# Editing a nanobody against a DUF600 family protein

The target was a DUF600 family protein from Gammaproteobacteria: MRTDQEIYNDIGSVLLSIAPENASKVIMRAELSPENDHCKCEFDYINADTGNTDWFSAGAQANGDLFDFLVELRNYFLDNFKSKEKPFWHGCEVTVDVEALKINIEFKYEN

The starting binder was a nanobody of 118 residues: EVQLVESGGGLVQPGGSLTLSCAASGFIPDNLPRAWYRQAPGKKRELVAGIFGASYIRYMDSVKGRFTISRDNAKNSVYLQMNSLRAEDTAVYYCAAGADIDHNEGYWGQGTLVTVSS

In silico complex, binder last:
């Protein structure tokens, strides 16, 4: 069974691979269905030339890989929590600093 | 402590070839990025080529078909084969590797100078 760190690393690598050429930063905002049967993923990047935020689309392979990794990550959380008192996340925001090779993830939980 | 050491830079004529090598002195998980960046005088550092995870290899547009990134995990090394070199490829080339999410920054080499000139 893979650790959460190994799964984070794969998510970050996909985002680096699809980053627009002039991106300084890539942002993925993902919502994973409760049934693990679809993911709504939106992508933005920061244009290194203008500083503006623009959207972009990932290709079918990258979207599929990210979906699979997000399902795997949520299953890791389910397997490693013994109590039902701690809710598991339904979405996340992953940020990749392309210029520094730095990856960050913030989880979104139900209210 | 992980250190990256580049080698293979030098002076080469236009149309020539060079192979850059990067050896890591410590463990870096195989699924973390390996990349070559370059920085020419007065320009910002830019991604030249990267191996991202098991299945993703990417090149900047101006080097596609001329440069090839590869890795040898047994030797803990990454390579950049540069063919058909042009004057605009003149830069300091940096080897880089991503770090785990708990680290604040990736790993970077000291740089190796490539000069393409007659």
């Amino acid at each position: 069974m893979r650790t959460d760190q190994e799964i984070y690393n794969d998510i970050g690598s996909v985002l680096l691979s699809i980053a627009p050429e002039n991106a300084s930063k890539v942002i993925m905002r993902a919502e994973l269905s409760p049934e693990n049967d679809h993911c709504k993923c939106e992508f933005d990047y920061i244009n290194a030339d203008t500083g503006n935020t623009d959207w972009f689309s990932a290709g079918a392979q990258a979207n599929g890989d990210l979906f699979d990794f997000l399902v795997e990550l949520r299953n890791y959380f389910l397997d490693n929590f013994k109590s039902k008192e701690k809710p598991f996340w339904h979405g996340c925001e992953v940020t990749v600093d392309v210029e520094a090779l730095k990856i960050n993830i913030e989880f979104k939980y139900e209210n | 402590e992980v250190q990256l050491v580049e080698s293979g830079g030098g002076l080469v004529q236009p149309g020539g070839s060079l192979t850059l090598s990067c050896a890591a002195s410590g463990f870096i998980p195989d699924n973390l990025p390996r990349a070559w960046y370059r920085q020419a005088p007065g320009k910002k550092r830019e991604l030249v080529a990267g191996i991202f995870g098991a299945s993703y290899i990417r090149y900047m547009d101006s080097v596609k078909g001329r440069f090839t990134i590869s890795r040898d995990n047994a030797k803990n090394s990454v390579y950049l084969q540069m063919n058909s070199l042009r004057a605009e490829d003149t830069a300091v080339y940096y080897c880089a590797a991503g770090a785990d999410i708990d680290h604040n920054e990736g790993y970077w080499g000291q740089g190796t100078l490539v000069t393409v000139s007659s």

Residues are numbered sequentially along each chain, not by an antibody scheme. All structures, and all verdicts on binding, were computed rather than measured.

The site comprised a helical stretch of the target from Q5 to I18, the loop after it, and a loop and strand from V98 onward. The binder's CDR1 and CDR2 loops lay along the helix, CDR3 reached both helix and strand, and framework residues met the target loop around E99. Each round edited the best design so far, called the baseline.

## Round 1: Y56S

The Y56S variant, modelled in complex with the target, was seemingly a far weaker binder. In CDR2, Y56 had rested against target S17; with serine there, the binder could not be placed reliably. The small side chain probably could not cover the helix as the ring had. The starting design remained the baseline.

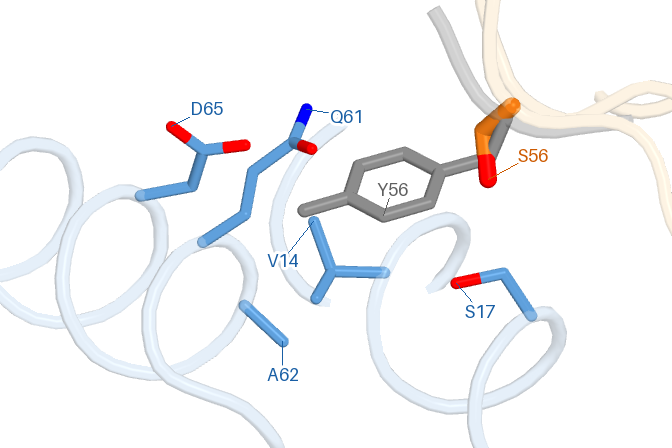
Y56S laid onto the earlier pose near target S17, Q61 and D65, with the old side chain gray, the new one orange and target residues blue. The close-ups each come from a single predicted structure, whose polar contacts are dashed; the text counts only contacts that most of the models share.

## Round 2: P29F

For the binder in complex with the target, P29F was predicted to reduce affinity sharply. P29 in CDR1 had only grazed target N9, and the phenylalanine variant had no dependable pose. So marginal a contact did not explain the loss. The edit was set aside.

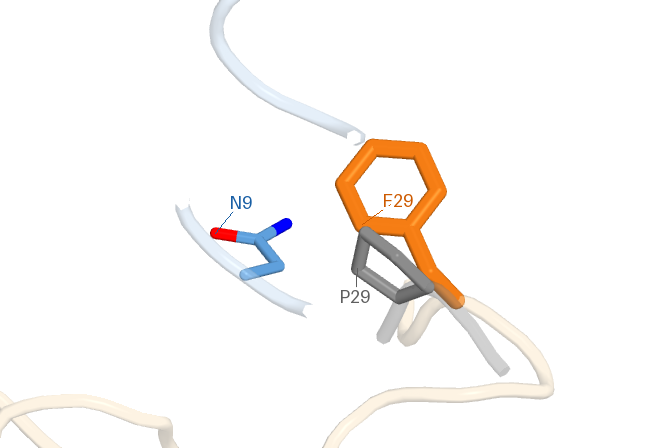
P29F superimposed on the earlier pose, beside target N9.

## Round 3: R58G

Were R58G adopted, the target would be held much more weakly, according to the prediction. R58 in CDR2 had hydrogen bonded to the backbone of target L16 and A19, where the helix gave way to a loop. Glycine has no side chain to offer such bonds, which may explain why no convincing complex emerged. Arginine stayed.

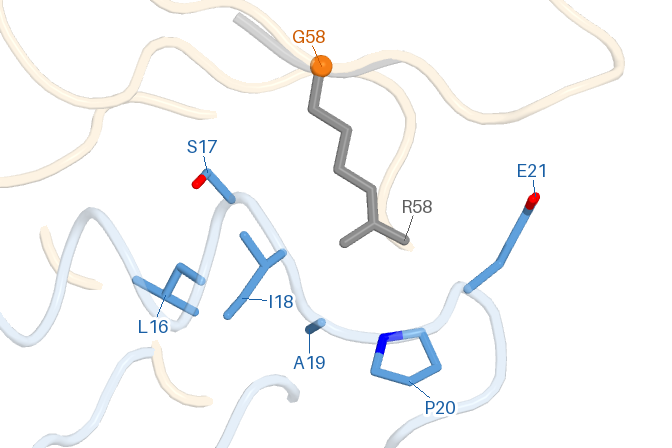
R58G laid onto the earlier pose, with target L16 through E21.

## Round 4: P33Y

Relative to the baseline, P33Y made the nanobody a poorer predicted binder. The CDR1 proline had nestled against target L16 and L101, a nonpolar patch spanning helix and strand. With tyrosine the binder's placement became uncertain, perhaps because the larger ring did not fit there. The edit was dropped.

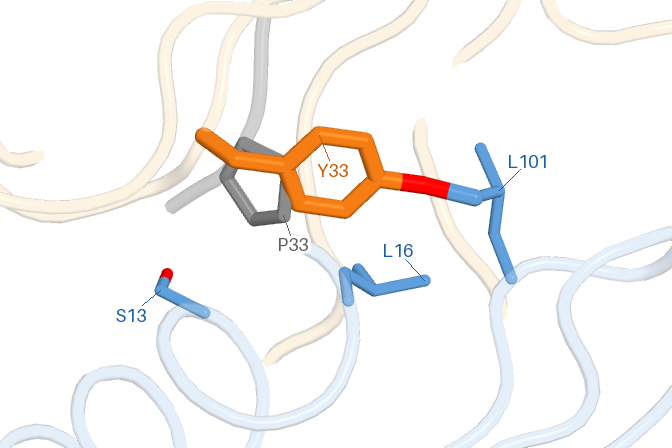
P33Y with target S13, L16 and L101.

## Round 5: R58S

Introducing R58S brought a steep decline in predicted binding, and no trustworthy pose. Serine can donate a hydrogen bond, but it was probably too short to reach the backbone of target L16 and A19. Together with the glycine result, this suggested that arginine's reach mattered, and R58 was retained.

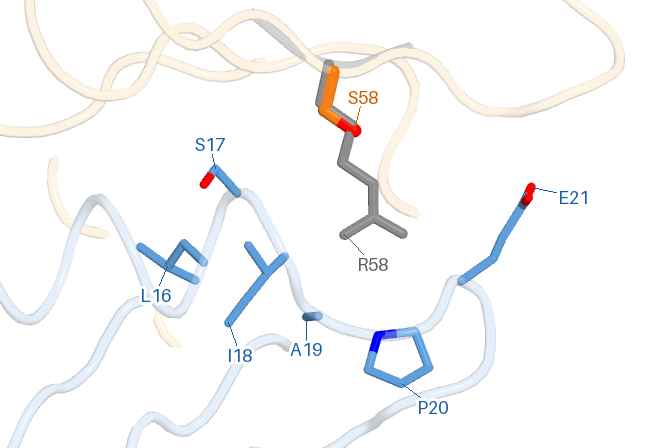
R58S overlaid on the earlier pose, with target L16 through E21.

## Round 6: D102R

Modelled with the target, the D102R variant appeared to be a stronger binder. This CDR3 position only brushed target Q5 before and after, so the contact changes lay elsewhere. Binder Y37 gained contact with target E99, and binder A99 formed a backbone-to-backbone hydrogen bond with target L101. Meanwhile, binder R45 lost its bond to the target E99 backbone, and binder I101 left target I103 and I105.

Exchanging a negative charge for a positive one may have suited this acidic target, although no direct charge pair showed it. D102R entered the baseline.

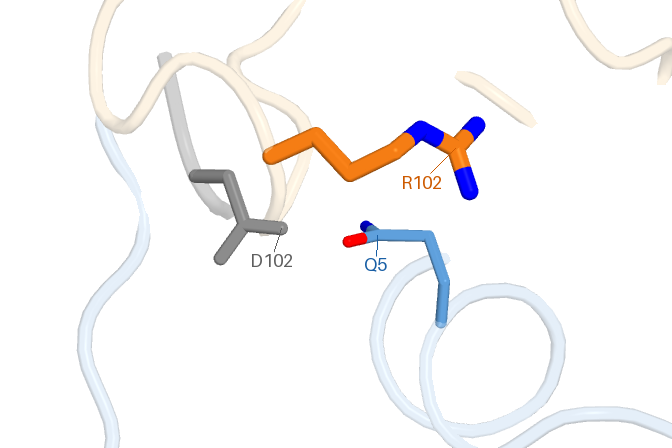
D102R beside target Q5.

## Round 7: F52Y/G98I/A99E

In the modelled complex, F52Y/G98I/A99E was an affinity-reducing change. In CDR2, Y52 kept phenylalanine's contacts with target S13 and L16 and added S17. In CDR3, I98 lay against target L101, K102 and I103, where glycine had scarcely met L101. Binder E99, however, only skimmed target Q5, giving up alanine's backbone bond to target L101 and its contact with K102.

That lost bond may have outweighed the added packing, but this round could not separate the edits. None was kept.

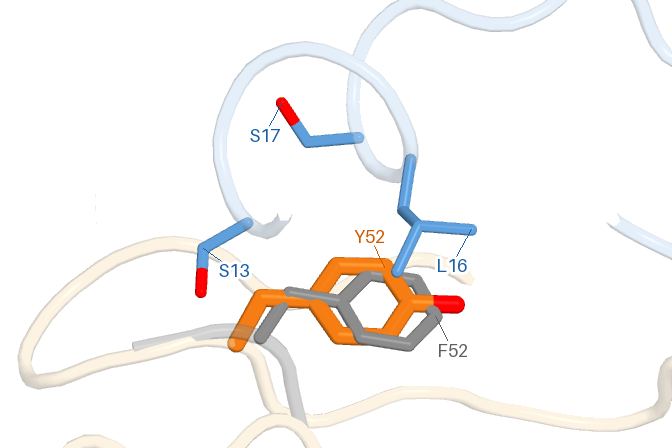
The F52Y edit of the combined variant, with target S13, L16 and S17.

## Round 8: F52Y

With F52Y adopted alone, the target was expected to be held more weakly. The ring again added target S17 to S13 and L16, but binder G53 lost its hydrogen bond to target S13, binder R58 its bond to the target P20 backbone, and binder Y37 its contact with target E99. Accommodating the hydroxyl apparently disturbed CDR2, which could also have contributed to the previous result. F52 stayed.

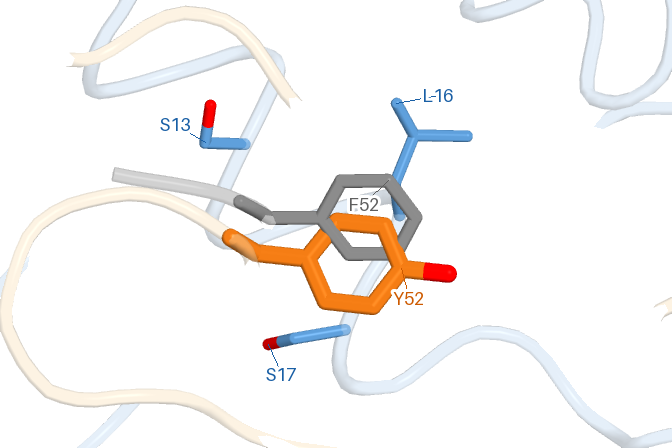
F52Y alone, with target S13, L16 and S17.

## Round 9: N31Q

Compared with the baseline, N31Q gave a poorer predicted binder. N31 in CDR1 had hydrogen bonded to target N9, D10 and the E6 backbone, and through its own backbone to target S13. Glutamine merely leaned on E6. Its extra methylene probably carried the amide out of position, and new bonds from framework K44 and R45 to the target backbone did not compensate. The baseline stood.

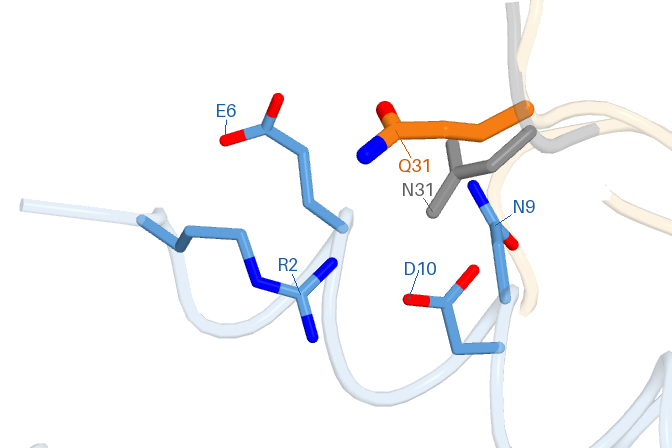
N31Q among target R2, E6, N9 and D10.

## Round 10: Y56H

Introducing Y56H produced a large fall in computed binding. In this baseline, Y56 touched target V14 and S17 and hydrogen bonded to D65. Histidine kept the S17 contact and bonded to its backbone, but reached neither V14 nor D65. Binder N31 and G53 also lost bonds to the target helix. A smaller aromatic ring seemed no substitute for tyrosine's length and hydroxyl, and the edit was rejected.

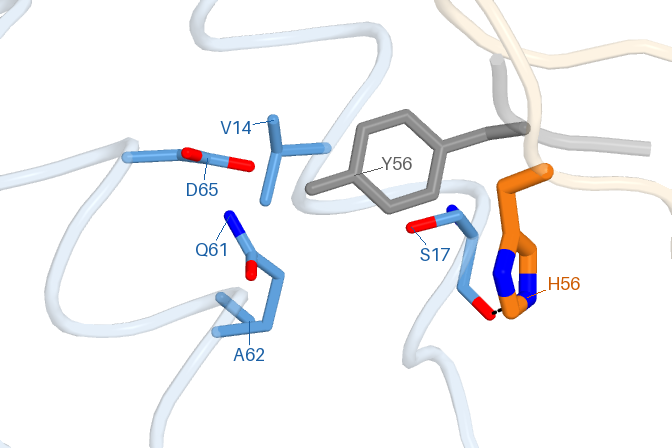
Y56H with target V14, S17, Q61 and D65.

## Round 11: P33H

The P33H variant, as modelled, looked a much weaker binder. Proline's contacts with target L16 and L101 gave way to an ill-defined complex. As with tyrosine, a bulkier, more polar ring may have suited the leucines poorly, or CDR1 may have needed proline's rigidity. P33 remained.

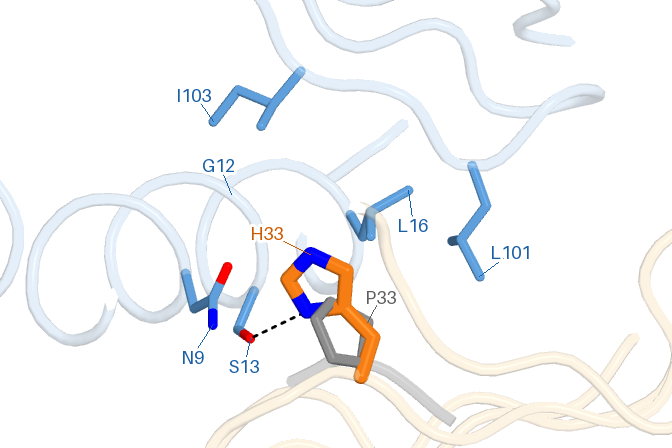
P33H near target G12, S13, L16, L101 and I103.

## Round 12: F52N

For the complex, F52N was computed to be a strongly affinity-reducing edit. F52 had covered target S13 and L16, whereas the asparagine variant could not be positioned with confidence. A short amide presumably offered the leucine too little nonpolar surface. With tyrosine also disfavored, the position appeared to prefer an unsubstituted ring, and the baseline was unchanged.

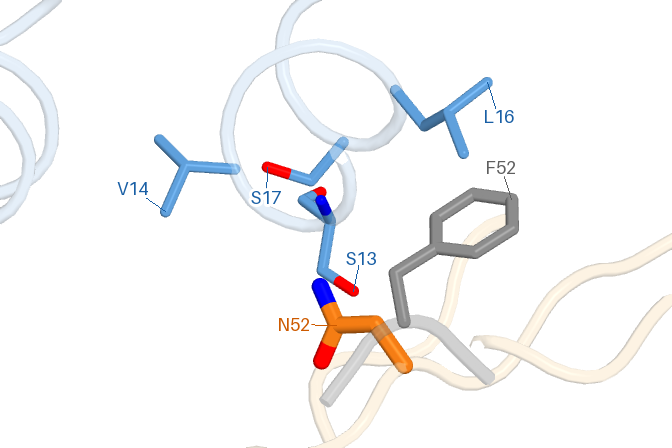
F52N laid onto the earlier pose, with target S13, V14, L16 and S17.

## Round 13: P29F

With P29F made on the present baseline, the target was predicted to be held more tightly. Where proline had hardly reached target N9, phenylalanine lay against Q5 and E6, plausibly covering the carbon portions of their side chains. Binder I101 also traded target Q5 for I103.

The same edit had fared far worse in round 2, and the two backgrounds differed only by D102R. Positions 29 and 102 both lay near the start of the target helix, so one may have influenced how the other fitted. P29F was carried forward.

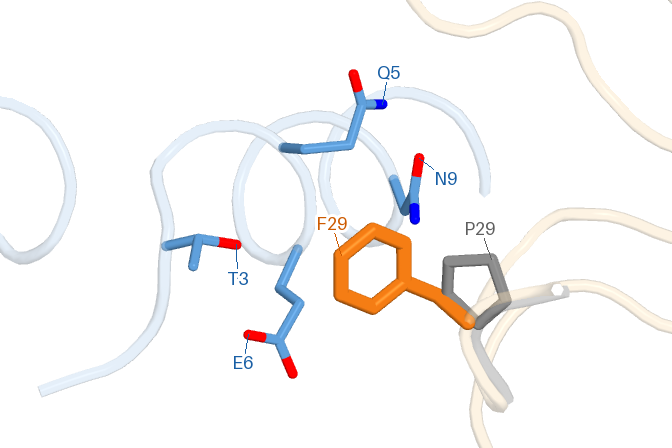
P29F with target T3, Q5, E6 and N9.

## Round 14: N31L/D100P/N104R

Relative to the baseline, N31L/D100P/N104R made a far poorer predicted binder, with no reliable pose. Leucine could not reproduce the side-chain bonds from N31 to target E6, N9 and D10. In CDR3, D100 and N104 had made only glancing contact with target Q5 and K102, respectively. Loss of the N31 amide was a plausible cause, but proline or arginine could also have upset CDR3. All were discarded.

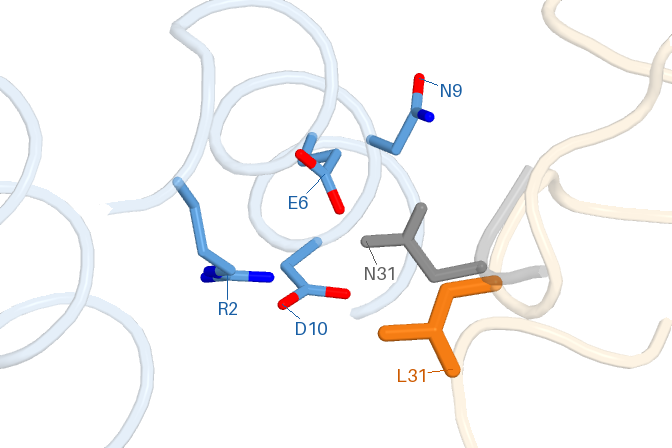
The N31L edit laid onto the earlier pose, with target R2, E6, N9 and D10.

## Round 15: F29M/L32A/I101M

Introducing F29M/L32A/I101M yielded an improvement in predicted binding, and the pose shifted. In CDR1, M29 kept the contacts with target Q5 and E6 and added N9, while A32, like leucine before it, only grazed N9.

In CDR3, I101 had touched target Y8 and I103, with a backbone bond to Q5. M101 instead lay among target N9, G12, L101, K102 and I103, its backbone bonding to N9 and to the I103 backbone. Elsewhere, binder Y56 gained target Q61 and binder A99 bonded to target N9, which binder N31 released.

Flexible, unbranched methionine may have fitted better between helix and strand, although no edit could be credited alone. The set became the baseline.

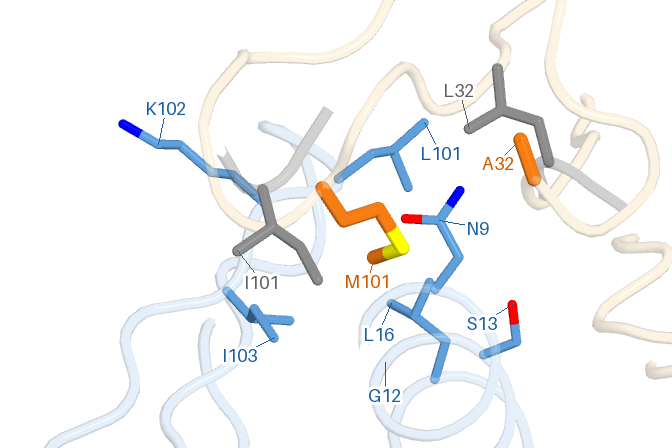
I101M and L32A, with the old binder laid onto the new pose, near target N9, G12, L101, K102 and I103.

## Round 16: A32V

The A32V variant, modelled on the target, seemed a far weaker binder. Valine, like alanine, scarcely met target N9. Binder M29 and A99 lost their interactions with N9 and binder Y56 left target Q61, although binder N31 and G53 regained bonds to the helix.

These exchanges did not readily explain so large a loss, nor did size alone, since earlier baselines carried leucine. Valine's branching next to the backbone may have strained CDR1 in the shifted pose. Alanine was kept.

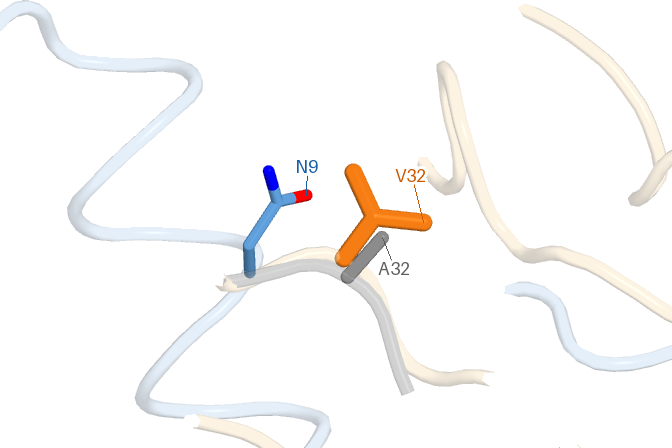
A32V beside target N9.

## Round 17: Y56S

On this baseline, Y56S was predicted to be an affinity-reducing change. Tyrosine had contacted target V14, S17 and Q61 and bonded to D65; serine only brushed S17. Binder D61 also lost its hold on target E21, and gains elsewhere, including binder W108 against target A100, did not make up the difference. The penalty was milder than in round 1, but again suggested that tyrosine's reach mattered. The edit was not kept.

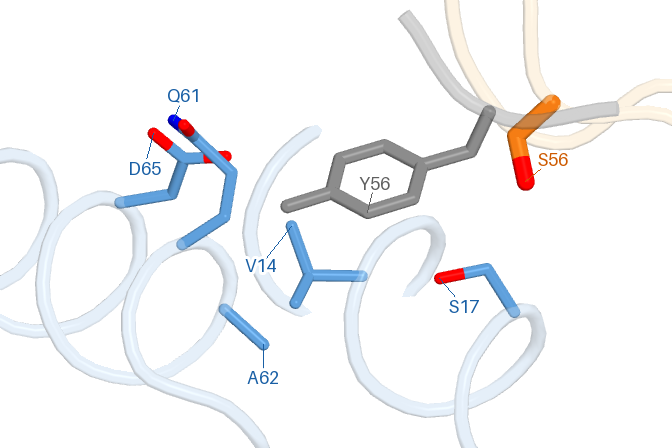
Y56S with target V14, S17, Q61, A62 and D65.

## The resulting design: P29M/L32A/I101M/D102R

The best design came from round 15 and was predicted to bind far better than the start: EVQLVESGGGLVQPGGSLTLSCAASGFIMDNAPRAWYRQAPGKKRELVAGIFGASYIRYMDSVKGRFTISRDNAKNSVYLQMNSLRAEDTAVYYCAAGADMRHNEGYWGQGTLVTVSS

Its interface was modelled with confidence. Binder R102, initially peripheral, now hydrogen bonded to target Y8 and lay against Y8 and I105.

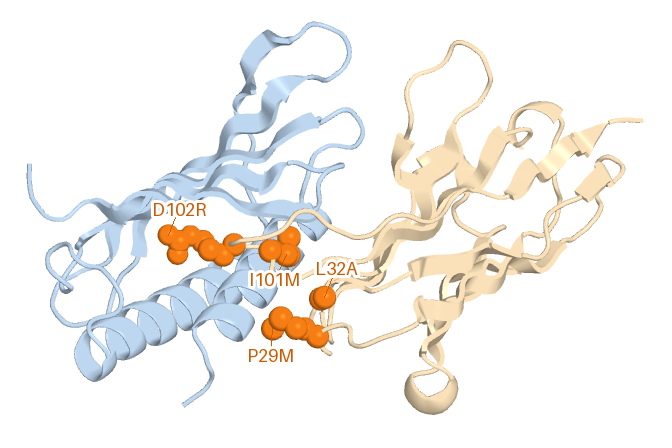
The whole complex, with the target pale blue, the binder pale orange and the side chains of P29M/L32A/I101M/D102R as orange spheres.

## What the target wants from a binder

Along the target helix, the predictions favored keeping the binder's original anchors. These were a short amide at 31 for target E6 and D10, a compact proline at 33 for L16, and a nonpolar ring at 52 over S13 and L16. They also favored tyrosine at 56, spanning target V14 and S17 to D65, and a long hydrogen bond donor, arginine, at 58 for the backbone at the helix end.

The predicted gains came around the start of the helix and the adjacent strand. There the favored binder had arginine rather than aspartate at 102 and, as a set, methionines at 29 and 101 with alanine at 32. Its CDR3 backbone bonded to the target strand, while framework Y37 and W108 held the backbone of target V98 and E99.

The predictions argued against shortening binder residues 56 or 58, lengthening 31, placing aromatic rings at 33, adding polarity at 52, or putting valine at 32. Extra packing did not ensure a predicted gain when hydrogen bonds were lost, and position 29 showed that an edit disfavored on one baseline could be favored on another.